Q: A glutamate in one of the target's loops has both a lysine and another glutamate from the binder beside it. The target is a winged helix family transcriptional regulator from Lysobacter, and the binder is a helical miniprotein of 93 residues.

The target's sequence is MGDLTLRTMTCPDPPLLVFDDIAIDLNGRRLLRAGEEQPLDPRAFAVLCLLARSPGQVFSPEEILDEVWGHRRVPPGAVGQIVGVLRAALGDDVHQPRYLHAVRGYGYRFDRPDG

The starting binder's sequence is SPEEERRRRIKRAAEALKVLAKEVKKESKAQGVSRRFYQELKVLIAQAMLELLKRRPDLRRVEEIAEELRRKLRRMPRALRALERFIEELRKI

A model of the two together, with the target as the first chain:
């Protein structure tokens, strides 16, 4: 079983995802918003990478833990806290989200606006 | 210190690049450029910014990106003017 954090953090041939004023450098593990680097710890970036690479796909909190932590022994609400950090970094509004959507009862989805 | 001065120059270049990004967005809308063409410009600007903000940026790579942008912005005079300002700041580093 490989290290899921390493796999998602070390996207060796990767795309630069660019939309609106957001740039996600998957290889360099950097997020820019309006030209400003948004610091993210490695776990937060790995979650962003997981979600943004599969736009429209709903991931349960358990799936996110399995893919990014490789286990489920984390404090309750750890995934939700990271989603909150990602919303702030993306300039996303929890009440009218553009990118990170909570799908009640199911999990989280990343949407890219058209383009 | 010389290190602080260089950091200030990089910061000024980064600010000029943000201005370029805004002018490209505005002028792309005004001219109705294709989504693909606008996407290409955004990617180049992001690549330049990501390189510029490294601990040890490769300024020749940033200059190469700037020259590619100059070629693509031929018909976008406001964006081209913002690009020239970015190049001016870049050369001061």
């Amino acid at each position: 079983m490989g290290d899921l954090t390493l796999r998602t953090m070390t996207c060796p041939d990767p795309p630069l995802l660019v939309f609106d004023d957001i740039a996600i450098d998957l290889n360099g593990r950097r997020l820019l918003r309006a030209g400003e680097e948004q610091p993210l710890d490695p776990r937060a970036f790995a979650v962003l990478c997981l979600l943004a690479r599969s736009p429209g796909q709903v991931f349960s909190p358990e799936e996110i833990l399995d893919e990014v932590w490789g286990h489920r022994r984390v404090p309750p609400g750890a995934v939700g806290q990271i989603v909150g950090v990602l919303r702030a970094a993306l300039g996303d509004d929890v009440h009218q989200p553009r990118y990170l959507h909570a799908v009640r009862g199911y999990g989280y989805r990343f949407d890219r606006p058209d383009g | 210190s010389p290190e602080e001065e260089r950091r200030r120059r990089i910061k000024r270049a980064a600010e000029a690049l943000k201005v370029l990004a805004k002018e490209v967005k505005k002028e792309s809308k005004a001219q109705g450029v294709s989504r693909r063409f606008y996407q290409e410009l955004k990617v180049l600007i992001a690549q330049a910014m990501l390189e510029l903000l490294k601990r040890r940026p490769d300024l020749r790579r940033v200059e190469e990106i700037a020259e590619e942008l100059r070629r693509k912005l031929r018909r976008m005079p406001r964006a081209l003017r913002a690009l020239e300002r970015f190049i001016e700041e870049l050369r001061k580093i």

How do the two fit together around that glutamate?

A: It is the target's E36. On the binder's first helix, K18 forms a salt bridge with it and rests against target G35, while E15 brings a like charge close by. The second helix lies along the target's strands. There, binder Q39 hydrogen-bonds to the backbone of target V18, and binder V43 touches the same valine. Binder M49 meets target L32, and binder L50 sits against target L16, D25 and L32, with a backbone hydrogen bond to target R30. All structures and effects on binding discussed here are computed rather than measured, so they may be mistaken.

Q: What does E15Y do, in the binder's first helix?

A: It is expected to hurt, and the starting design remains the running best. Tyrosine removes the negative charge near target E36 but finds no lasting contact of its own. Relieving a repulsion would ordinarily seem useful, so the contacts do not explain this result.

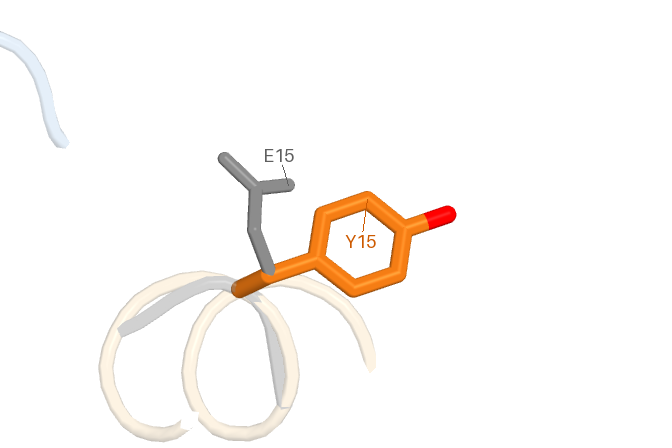
E15Y, with the old binder laid onto the new pose, the old side chain gray and the new one orange; target residues, blue in the close-ups, are too distant to be drawn here. The close-ups each come from a single predicted structure, whose polar contacts are dashed; the discussion ignores those that don't recur across predictions.

Q: How does R91K fare, in the fourth helix?

A: The calculation is essentially indifferent, and the replacement is not kept. Neither arginine nor lysine has a steady contact with the target here, and the exchange preserves the positive charge.

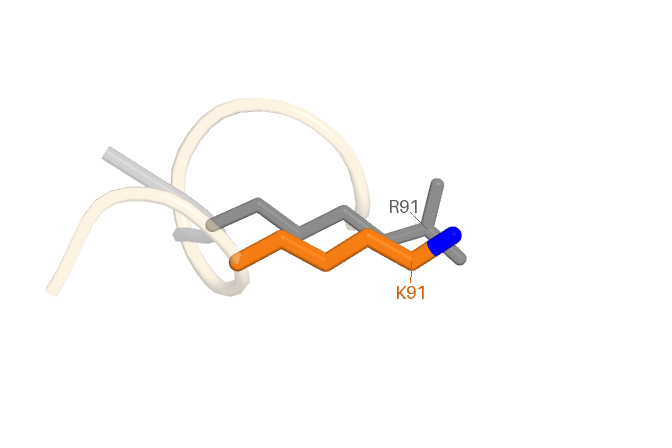
R91K, with no target residue near enough to be drawn.

Q: What about K18N, in the first helix?

A: This variant is strongly disfavored, so lysine stays. K18 lies against target G35 and pairs with target E36, whereas the asparagine variant cannot be placed on the target with any confidence. Asparagine is shorter and neutral, which makes loss of the salt bridge a plausible cause, though there is no dependable structure to confirm it.

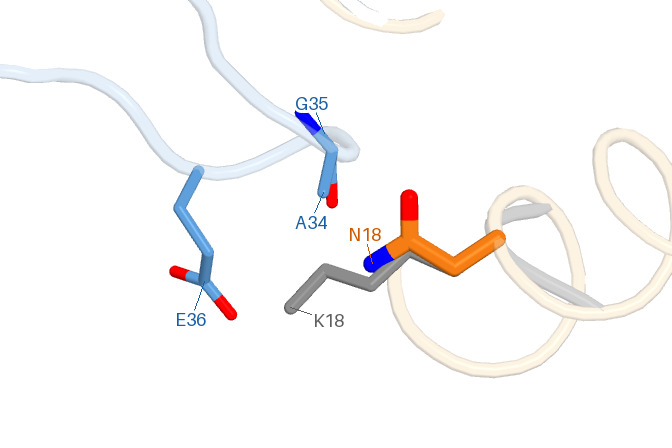
K18N, with the variant laid onto the earlier design's pose, beside target A34, G35 and E36.

Q: And A14L, in the same helix?

A: That is expected to help, and the variant becomes the running best. Neither alanine nor leucine at this position keeps contact with the target. The changes appear on the second helix, where binder K42 gains a hydrogen bond to the backbone of target G115, binder M49 reaches target G35, and binder L53 settles against target R30. The larger side chain may adjust how the binder's helices sit together, but that is an inference.

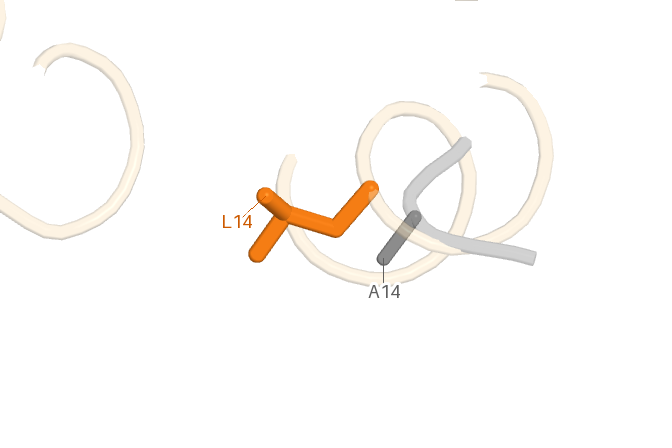
A14L, with no target residue within drawing distance.

Q: What happens with E64R, in the third helix?

A: No real change is predicted, so the running best still carries only A14L. The replacement reverses a charge, but neither side chain engages the target, which probably explains why it matters so little.

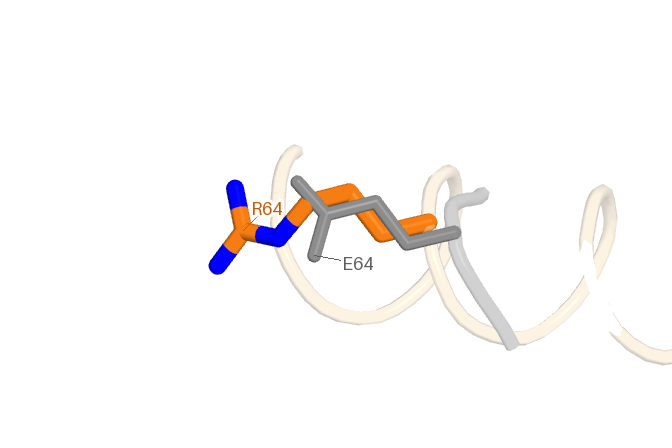
E64R, with no target residue close enough to appear.

Q: How about R35A, in the second helix?

A: It comes out about level with the running best and is not carried forward. The arginine only grazes target D114, and alanine has no stable contact. Opposite charges can attract, but this fleeting encounter seems to contribute little.

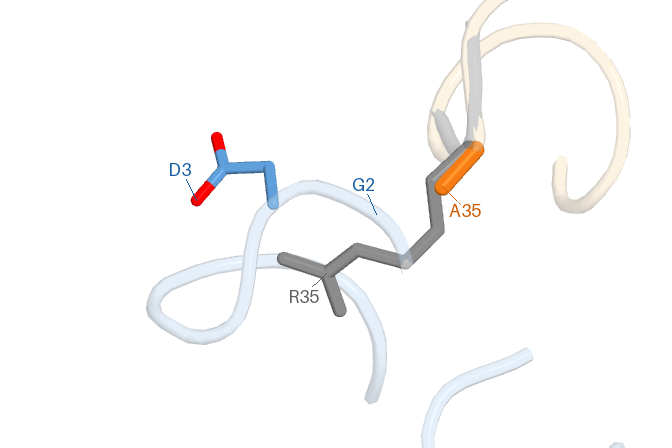
R35A, with the old binder laid onto the new pose and target G2 and D3 drawn.

Q: What does the calculation make of K18G, in the first helix?

A: It disfavors the variant heavily, and the running best stands. Glycine has no side chain to rest on target G35 or pair with target E36, and no reliable bound arrangement emerges. Glycine also tends to destabilize helices, but asparagine fares badly here too, and both lack lysine's reach and charge.

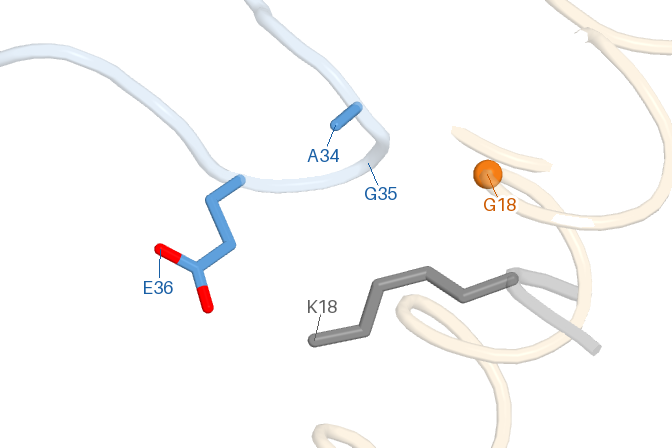
K18G, shown with target A34, G35 and E36.

Q: And K18L, at that same position?

A: Leucine is also expected to hurt a great deal, and it is dropped. Where lysine gives defined contacts with target G35 and E36, this variant leaves the binder's placement uncertain. Leucine suits a helix and offers a hydrophobic surface, so weak helix formation cannot account for all three results. Their common feature is the loss of a long, positive side chain able to meet E36.

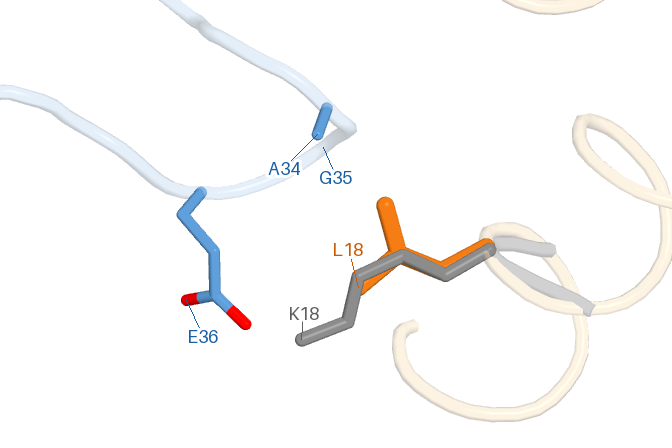
K18L, with the variant laid onto the earlier design's pose, near target A34, G35 and E36.

Q: What comes of M49T, in the second helix?

A: The calculation favors it, and it joins A14L in the running best. Methionine touches target L32 and G35, while threonine keeps only the contact with L32. A compact side chain may fit beside that leucine more easily than a long, flexible one, which gives up more freedom on binding. The contacts alone do not show why the variant improves.

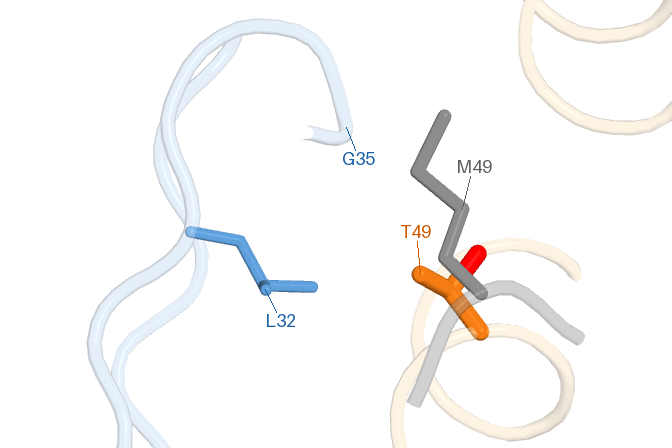
M49T, shown with target L32 and G35.

Q: Does R85E, in the fourth helix, change anything?

A: It is expected neither to help nor to hurt, and arginine is retained. The position has no persistent contact with the target before or after. As at binder position 64, a charge reversal outside the interface appears to be tolerated.

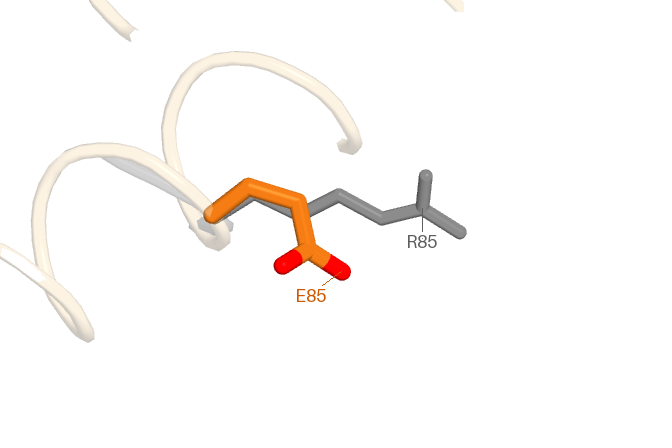
R85E, with no target residue lying close enough to draw.

Q: What does R35A do now that the second helix also carries M49T?

A: Again the predicted effect is negligible, and the running best is unchanged. The arginine's glancing contact with target D114 disappears, and alanine puts nothing in its place. Getting the same answer in both backgrounds supports the view that the interface depends little on this arginine.

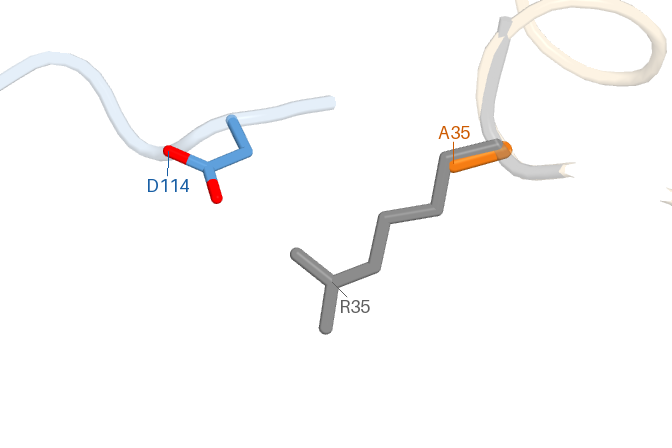
R35A, shown with target D114.

Q: How does K42E turn out, further along that helix?

A: It is strongly disfavored by the calculation and is not adopted. In the running best, binder K42 hydrogen-bonds to the backbone of target D20 and G115, both in loop regions. With glutamate, the prediction offers no trustworthy docking. Lysine's amino group can donate hydrogen bonds to backbone carbonyls, which a carboxylate cannot do, and a negative charge may also be unwelcome near the acidic D20.

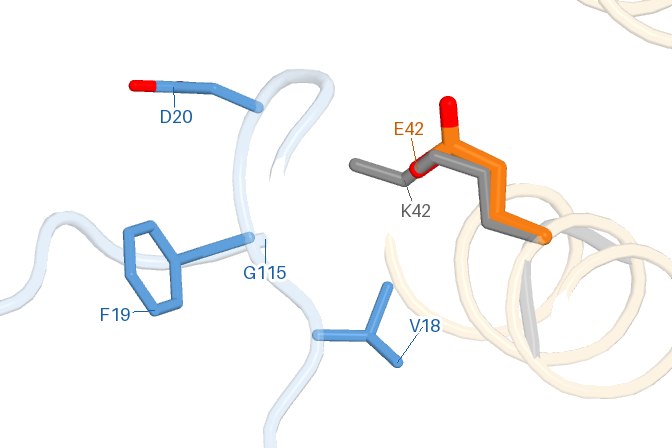
K42E, with the variant laid onto the earlier design's pose, among target V18, F19, D20 and G115.

Q: What about the neighboring replacement, V43L?

A: That is expected to hurt, so valine stays. Binder V43 rests against target V18, whereas leucine contacts target L16 instead. Both side chains are hydrophobic, but leucine is longer and branches farther from the backbone. The shorter valine seems to match this part of the strand better.

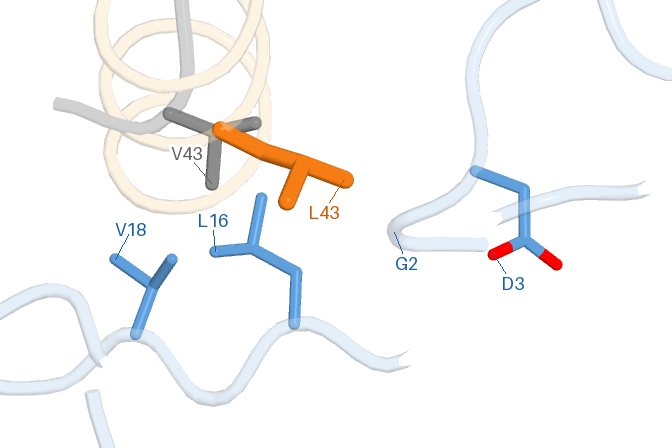
V43L, shown with target G2, D3, L16 and V18.

Q: What is the outcome for A21L, in the first helix?

A: It is favored, and the running best now carries A14L, M49T and A21L. Alanine has no steady contact, but leucine reaches target A34, in the same loop as G35 and E36. Binder K42 also gains contact with target V18. The added hydrophobic surface probably fills space against the loop and may help seat the second helix as well.

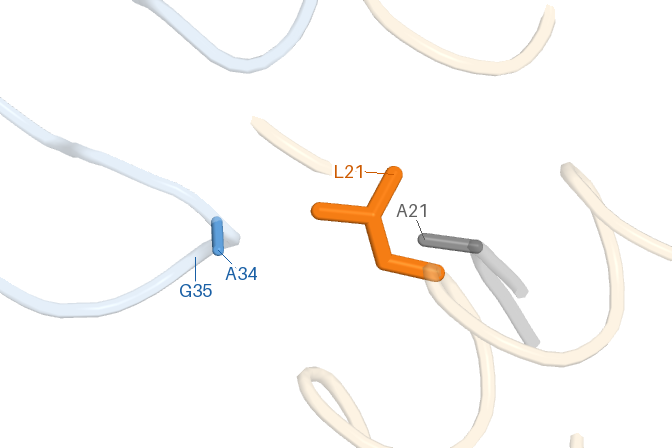
A21L, shown with target A34 and G35.

Q: And if that position changes again, with L21S?

A: Serine is expected to hurt considerably, so leucine is kept. The contact with target A34 vanishes, as does the one between binder K42 and target V18. Serine is small and polar, and like alanine it fails to engage the loop. Those contacts arrive and depart together with leucine, suggesting that its bulk supports both.

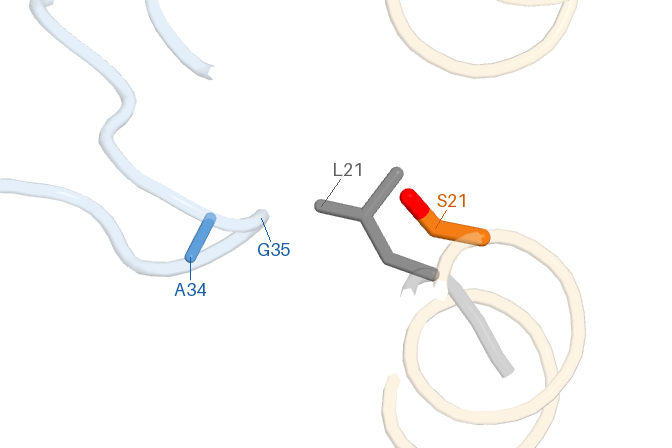
L21S, shown with target A34 and G35.

Q: How does K42T compare, in the second helix?

A: The calculation disfavors it by a wide margin, and lysine remains. Binder K42 lies against target V18 while bonding to the backbone of target D20 and G115. Threonine merely brushes V18 and makes neither hydrogen bond. Since threonine is neutral, charge repulsion cannot explain both replacements tried here. The likelier shared cause is the loss of a long side chain with a hydrogen-bond donor at its tip.

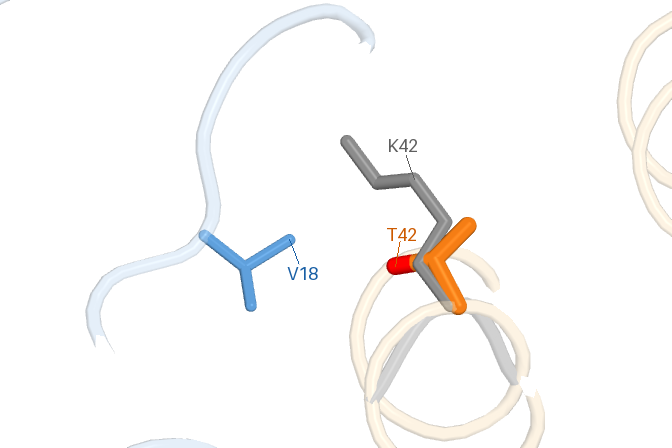
K42T, with the old binder laid onto the new pose and target V18 drawn.

Q: What does K54Y do, in the loop after the second helix?

A: It is expected to hurt greatly, and it is not kept. Lysine only skims target R30, and tyrosine makes similarly faint contact with target D25 and R30. Such slight differences do not explain so large an effect. The lost charge or the bulky ring might matter, but the cause is unresolved.

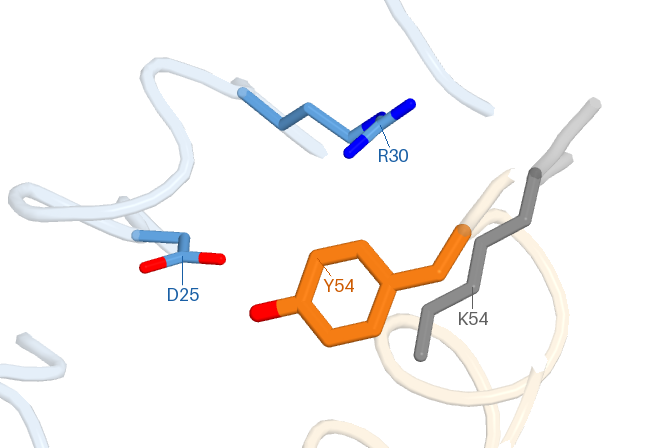
K54Y, shown with target D25 and R30.

Q: Where does that leave the design?

A: The overall best carries A14L, A21L and M49T. The calculation strongly favors it over the starting design and models its interface with confidence.

Its sequence is SPEEERRRRIKRALEALKVLLKEVKKESKAQGVSRRFYQELKVLIAQATLELLKRRPDLRRVEEIAEELRRKLRRMPRALRALERFIEELRKI

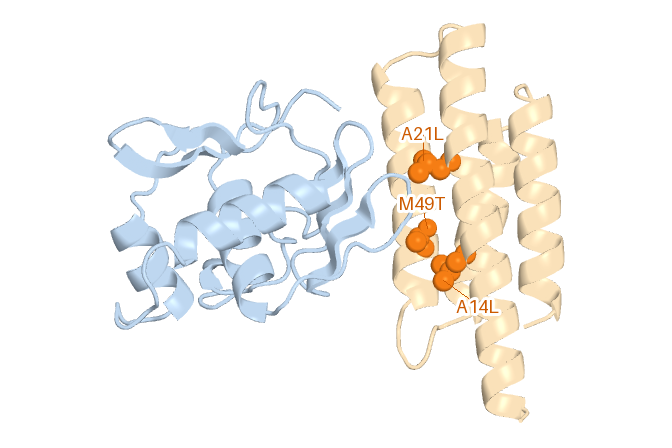
The whole final complex, with the target pale blue, the binder pale orange and the side chains that differ from the start as orange spheres.

Q: What does this target want from a binder?

A: The predictions favor hydrophobic contact along the target's strands, with long lysines reaching its loops. On the binder's first helix, that means K18 to pair with target E36 and a bulky nonpolar L21 against target A34. Leucine is also preferred to alanine at binder position 14, apparently through an indirect effect.

On the second helix, they favor K42 to lie across target V18 and reach the backbone of D20 and G115, valine over leucine at 43, and threonine over methionine at 49, beside target L32. Binder Q39 bonds to the backbone of target V18, binder L50 covers target L16, D25, R30 and L32, and binder L53 meets target R30, although no variant tests those positions.

The predictions argue against replacing binder K18 or K42 with shorter side chains lacking the positive charge, shrinking L21, or putting tyrosine at 15 or 54. The replacements tried at binder positions 35, 64, 85 and 91 make little predicted difference.